# Fitting a helical minibinder to a CHRD domain

A face built from beta strands poses an awkward chemical problem. Here, aromatic and greasy side chains lie among hydroxyls and charges, and a binder must cover the former without stranding the latter. The target is a CHRD domain-containing protein from Gluconobacter, possibly just one domain of it.

Target sequence: MRSGLLLTALAVGFATTALPASAETIHLFGAFKTEHGATSPIKGSASAMLDTTKDTLSYRYEDNGLSGPVTAAHLHGPAEGGQDAGVIAPIQGPYTTHQKGTLHLTADQVKDVQAGKTYINLHTEKYPDGEARAQLTTELTGHKHHGTD

Starting minibinder, 78 residues: MELSDENREKVEKELRRIASEGVDVDEIVRKLERFAGNWDKVDEVIRELPDVSDENRERLRRLLEFIFEDEYDRRYGQ

The structures and binding effects below, however plausible, are computed and not measured. Every mutation is in the binder, whose helices 1 and 4 face the target, and each variant is built from the best design so far.

## 1. Positions 10 and 66

Problem: Is mutating lysine 10 to glutamate and phenylalanine 66 to asparagine a predicted gain or loss for binding?

Solution: A large loss. Lys10, in helix 1, hydrogen-bonds to target Thr25, while Phe66, in helix 4, covers the target's His27, Ser47 to Met49 and Ser58 to Arg60. The variant cannot be placed reliably. Losing that broad ring is a plausible cause, though neither mutation is isolated.

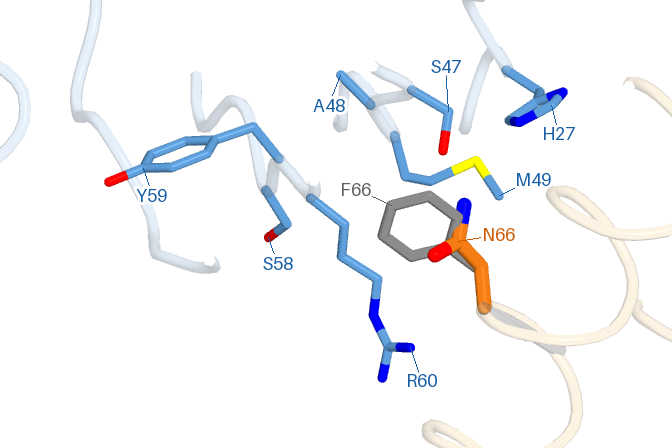
Phenylalanine 66 (gray) to asparagine (orange), overlaid on the earlier pose, with target residues including His27, Met49 and Arg60 in blue. Dashes in these pictures mark polar contacts in a single prediction; the text goes by what most predictions agree on, which may be fewer bonds.

## 2. Position 55

Problem: Does changing glutamate 55 to isoleucine make a better predicted binder?

Solution: Yes, and Ile55 is carried forward. Both side chains rest against target Phe29 from helix 4, but a branched hydrocarbon probably suits that ring better than a carboxylate does.

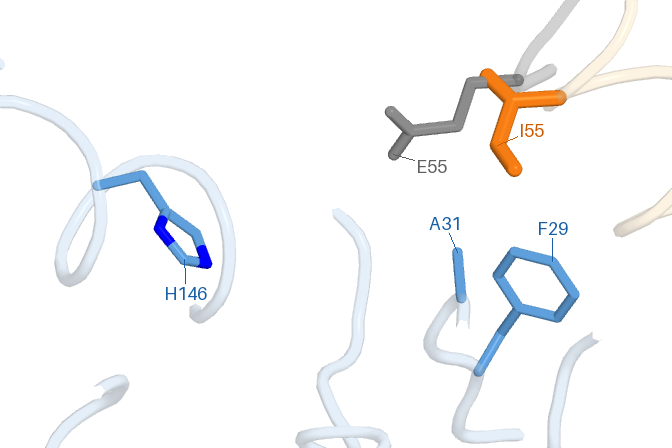
Glutamate 55 to isoleucine, near target Phe29 and Ala31.

## 3. Positions 59 and 66

Problem: With arginine 59 to aspartate and phenylalanine 66 to serine, is predicted binding retained, exceeded or reduced?

Solution: Greatly reduced. Arg59 lies against target Phe29, and Phe66 spans neighboring strands. Both replacements are short and polar, likely leaving those surfaces uncovered, and no dependable pose emerges.

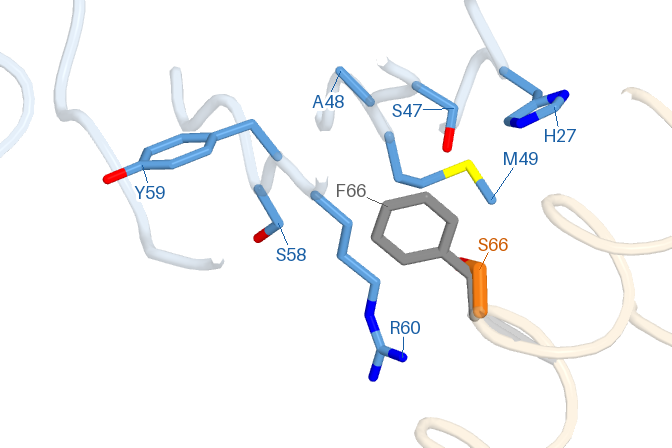
Phenylalanine 66 to serine, overlaid on the earlier pose beside target His27, Met49 and Arg60.

## 4. Positions 63 and 69

Problem: Would leucine 63 to phenylalanine, with glutamate 69 to isoleucine, be a gain or a loss?

Solution: A predicted gain, and both are kept. Leu63 touches target His27, while the larger Phe63 also reaches Met49. Ile69 gives up salt bridges to target Arg60 and Lys100, merely grazing Arg60. The binder shifts, bringing its Arg17 and Ile18 against target Leu140. The added nonpolar contact may outweigh the lost charge pairs.

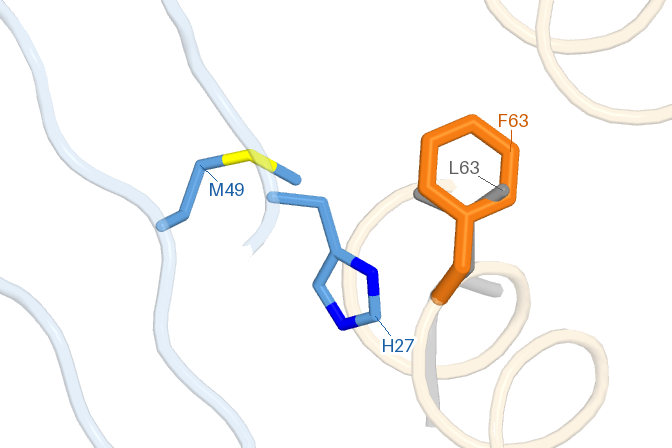
Leucine 63 to phenylalanine, beside target His27 and Met49.

## 5. Positions 56 and 62

Problem: Do asparagine 56 to glutamine and arginine 62 to lysine improve on the best design so far?

Solution: No, predicted binding is far poorer. Gln56 trades light contact around target Thr141 for Lys144. Lys62 keeps arginine's contact with target Phe29 and salt bridge to target Glu62, but loses Ser47. Binder Arg59 also releases the target's Glu139–Leu140 loop, and binder Glu65 loses its bridge to Arg60. Conservative swaps can apparently unsettle their neighbors.

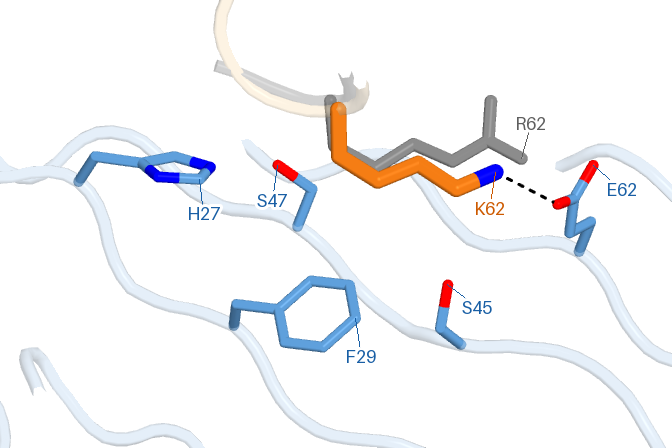
Arginine 62 to lysine, near target Phe29, Ser47 and Glu62.

## 6. Positions 6 and 62

Problem: Does a variant with glutamate 6 to lysine and arginine 62 to methionine match, exceed or fall short of the best design so far?

Solution: It is predicted to fall far short. Glu6, in helix 1, sits near target Glu24, so reversing its charge looks helpful, while Met62 cannot bridge to target Glu62. With no trustworthy pose, contacts cannot say which matters.

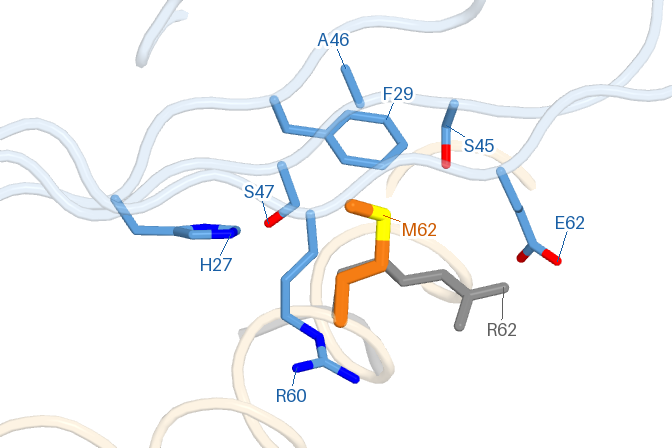
Arginine 62 to methionine, overlaid on the earlier pose near target Phe29, Ser47 and Glu62.

## 7. Positions 63 and 69

Problem: Is phenylalanine 63 to lysine, with isoleucine 69 to tyrosine, a gain or a loss?

Solution: A large predicted loss, with no reliable placement. Lys63 puts a charge where a ring meets target His27 and Met49, which is probably costly. Tyr69 adds bulk where isoleucine only brushes target Arg60, and may contribute.

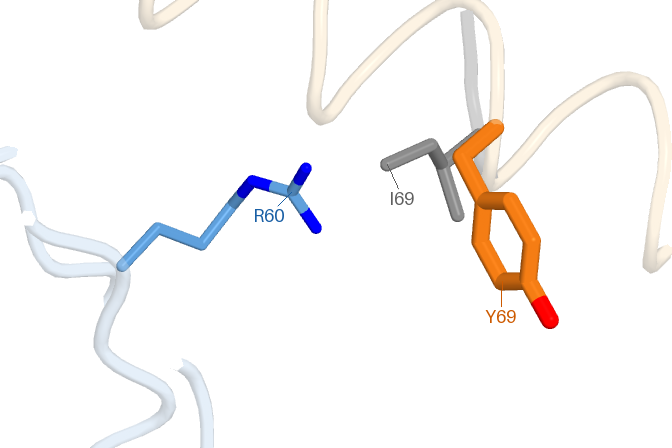
Isoleucine 69 to tyrosine, overlaid on the earlier pose beside target Arg60.

## 8. Positions 58 and 66

Problem: Do glutamate 58 to methionine and phenylalanine 66 to isoleucine give a better binder?

Solution: No, a much poorer one in prediction. Glu58's hydrogen bond to target Ser45 and contact with Phe29 disappear, as does Phe66's broad footprint. The binder adopts another pose, where neither new residue holds the target. Being hydrophobic is apparently not enough for this pair.

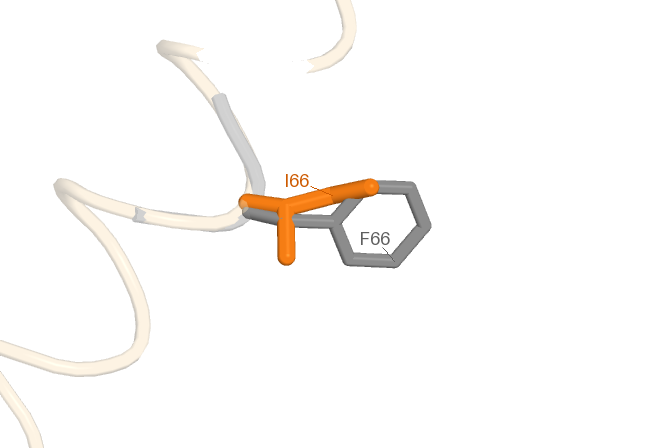
Phenylalanine 66 to isoleucine, with the old binder overlaid on the new pose and no target residue close enough to draw.

## 9. Positions 59 and 66

Problem: Do arginine 59 to phenylalanine and phenylalanine 66 to glutamine preserve, raise or lower predicted binding?

Solution: They lower it sharply. By now Arg59 touches target Phe29 and Leu140 and hydrogen-bonds to the backbone of Thr137 and Glu139. A phenyl ring cannot make those bonds, and Gln66 removes the aromatic cover over the strands. The pose changes, leaving neither in lasting contact.

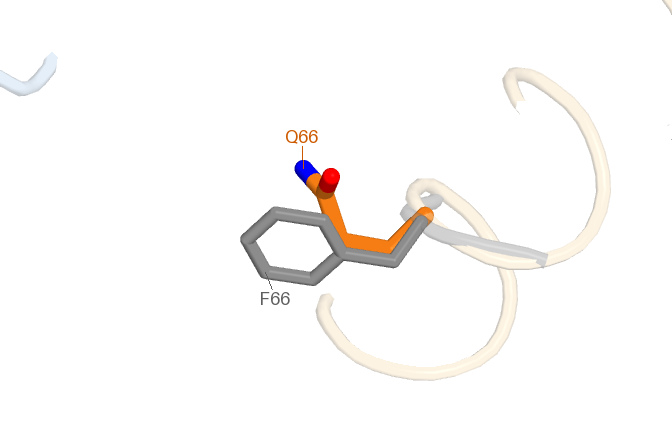
Phenylalanine 66 to glutamine, with the old binder overlaid on the new pose and no target residue within drawing range.

## 10. Position 62

Problem: Would arginine 62 to methionine alone be a predicted gain or loss?

Solution: Neither, so it is not kept. Met62 holds target Phe29 and Ser47 and adds Ser45. Binder Arg61 takes over the salt bridge to target Glu62, perhaps compensating, while Ile18 leaves target Leu140. This implicates Lys6, alone or in combination, in variant 6.

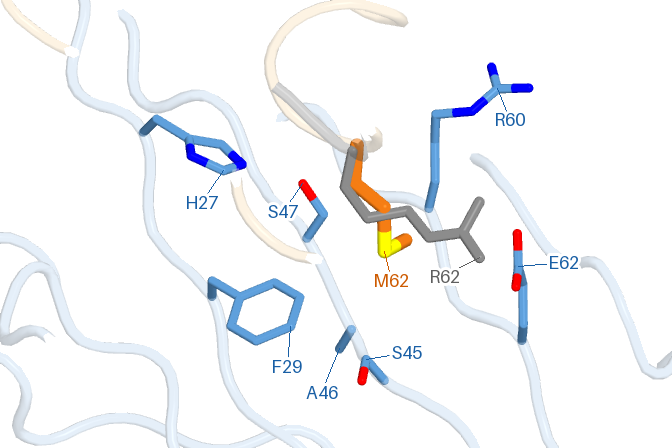
Arginine 62 to methionine, near target Phe29, Ser45, Ser47 and Glu62.

## 11. Positions 57 and 63

Problem: Is the binder better with arginine 57 to tyrosine and phenylalanine 63 to tyrosine?

Solution: No, it is predicted to be far worse. Position 57 has no persistent target contact either way, and Tyr63 still meets target His27 and Met49. However, the pose shifts and binder Glu65 loses its bridge to target Arg60. The added hydroxyl may fit poorly, but these contacts hardly explain so large a drop.

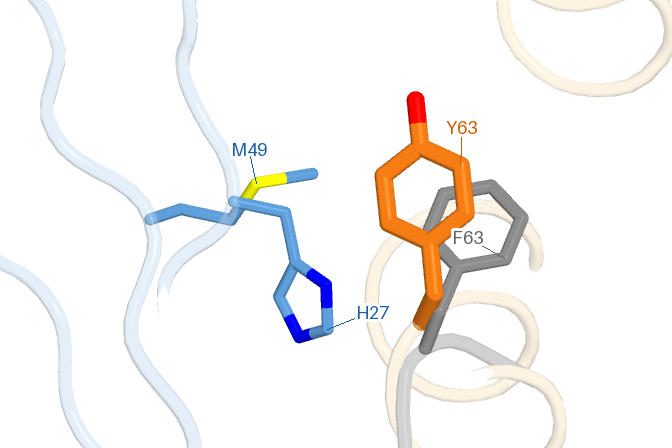
Phenylalanine 63 to tyrosine, beside target His27 and Met49.

## 12. Positions 58 and 59

Problem: With glutamate 58 to asparagine and arginine 59 to valine, does predicted binding hold, rise or fall?

Solution: It falls steeply, and no pose is convincing. Asn58 may be too short to reach target Ser45, and valine cannot reproduce arginine's hydrogen bonds to the target loop. Keeping Phe66 is evidently not sufficient.

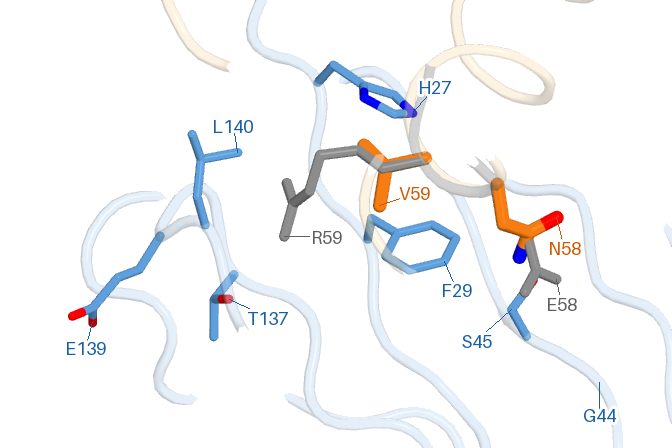
Arginine 59 to valine and glutamate 58 to asparagine, overlaid on the earlier pose near target Phe29, Ser45 and Glu139.

## 13. Positions 18 and 54

Problem: Is isoleucine 18 to arginine, with aspartate 54 to threonine, a gain or a loss?

Solution: A large predicted loss. Arg18 gives up isoleucine's contact with target Leu140, while position 54 stays unengaged. As the binder shifts, its Lys10 loses the bond to target Thr25 and its Arg17 leaves Thr138 and Leu140. New bridges from binder Asp70 and Asp73 to target Arg60 apparently cannot offset a loosened helix 1.

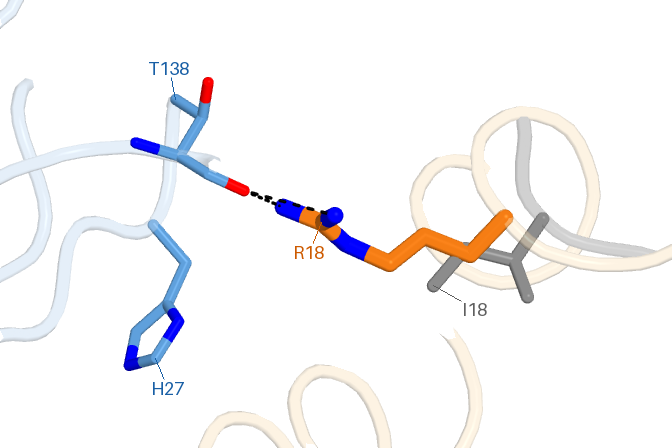
Isoleucine 18 to arginine, with the old binder overlaid on the new pose near target His27 and Thr138.

## 14. Positions 10 and 69

Problem: Do lysine 10 to leucine and isoleucine 69 to glutamate make a better predicted binder?

Solution: Yes, and both go forward. Leu10 replaces a hydrogen bond to target Thr25 with nonpolar contact, which threonine's methyl group can offer. Glu69 restores the bridges to target Arg60 and Lys100. Either mutation, or both, could supply the gain.

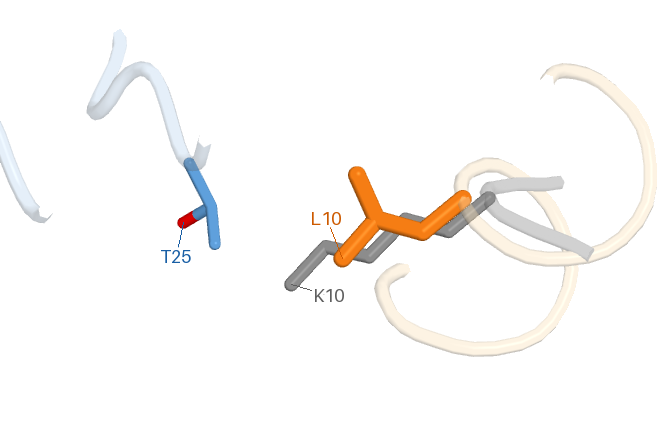
Lysine 10 to leucine, beside target Thr25.

## 15. Positions 17 and 18

Problem: Does arginine 17 to methionine, with isoleucine 18 to valine, retain, exceed or fall short of current predicted binding?

Solution: It roughly retains it, and neither is kept. Met17 stays on target Leu140 but loses the backbone bond to Thr138, and the smaller Val18 scarcely reaches Leu140. Binder Glu14 gains a hydrogen bond to target His27, which Phe66 leaves, and Arg59 swaps target Thr137 for Thr138. The trades seem to cancel.

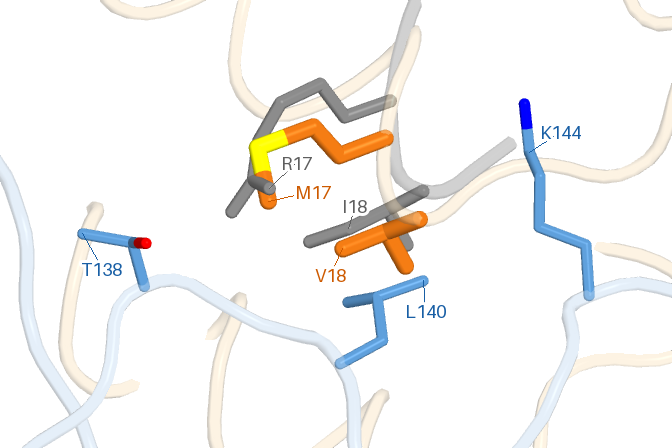
Arginine 17 to methionine and isoleucine 18 to valine, near target Thr138 and Leu140.

## 16. Positions 62 and 65

Problem: Would arginine 62 to histidine and glutamate 65 to lysine bring a gain or a loss?

Solution: A large predicted loss. His62 gives up the salt bridge to target Glu62 but hydrogen-bonds to Ser45 and Ser47. Lys65 bridges to target Glu62, yet now lies against Arg60, its position's former salt-bridge partner. Repulsion there may outweigh the new bonds, and binder Ile18 also slips off target Leu140.

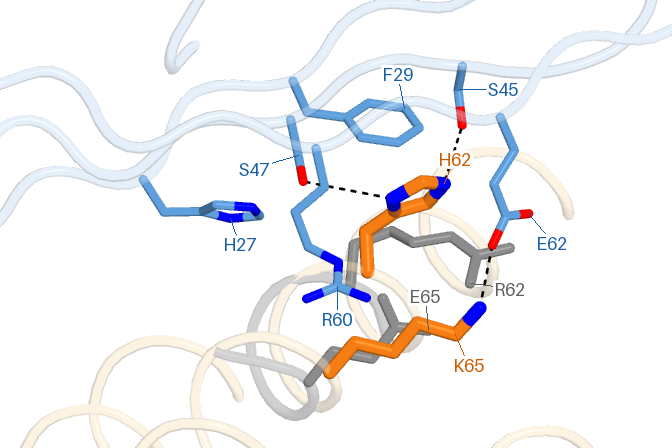
Arginine 62 to histidine and glutamate 65 to lysine, near target Ser45, Ser47, Arg60 and Glu62.

## 17. Positions 17 and 62

Problem: Do arginine 17 to methionine and arginine 62 to methionine improve predicted binding?

Solution: Yes, and both are kept. Met17 stays on target Leu140 while shedding the Thr138 bond. Met62 trades Phe29 contact and a salt bridge for a snug fit along target Ser45 to Ser47, Arg60 and Glu62. Binder Glu14 again bonds to target His27. Each methionine appeared earlier without a gain, so the benefit may depend on their pairing or surroundings, including Ile18.

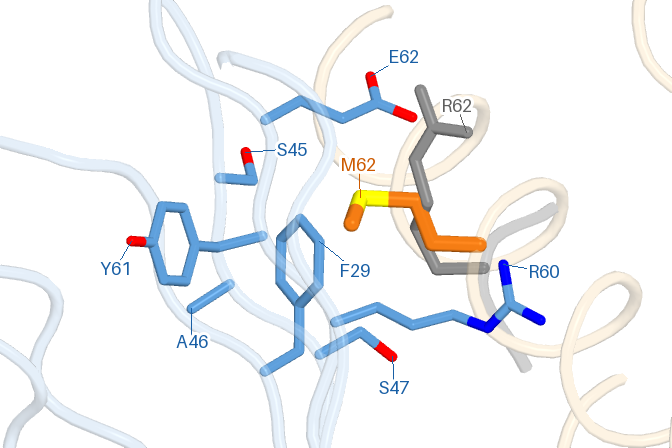
Arginine 62 to methionine, among target Ser45, Ala46, Ser47, Arg60 and Glu62.

## What the target wants

Variant 17 is the best overall, with a confidently modelled interface and far better predicted binding than the start. It carries Leu10, Met17, Ile55, Met62 and Phe63, with Glu69 restored.

Final sequence: MELSDENRELVEKELRMIASEGVDVDEIVRKLERFAGNWDKVDEVIRELPDVSDINRERLRMFLEFIFEDEYDRRYGQ

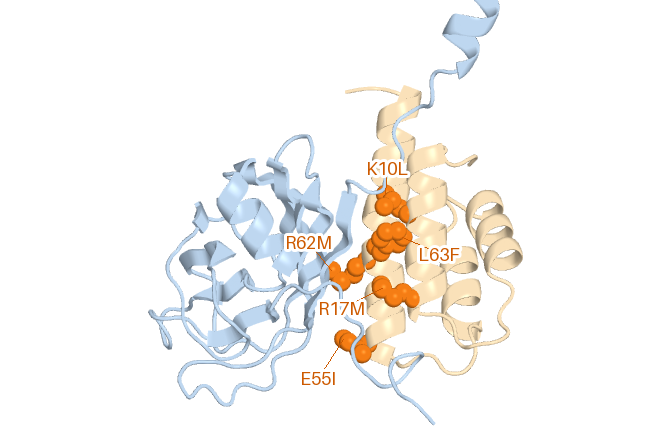
The final complex, with the target pale blue, the binder pale orange and side chains that differ from the start as orange spheres.

The predictions favor a nonpolar center on helix 4: Phe66 across the strands, Phe63 on target His27 and Met49, Ile55 on Phe29, and flexible Met62 over Ser45 to Ser47. On helix 1, they favor Leu10 against target Thr25 and Met17 against Leu140, with Ile18 retained.

Around that center, they favor matched polar partners: binder Glu14 for target His27, Glu58 for Ser45, Arg59 for the backbone of the loop at Thr138 and Glu139, Arg61 for Glu62, and Glu65 and Glu69 for the positive patch of Arg60 and Lys100.

They disfavor replacing the binder's Phe66, Arg59 or Glu58, adding polarity at 63, or placing a positive charge at 6, 18 or 65. Those warnings all come from paired mutations, so the blame on any one position remains an inference.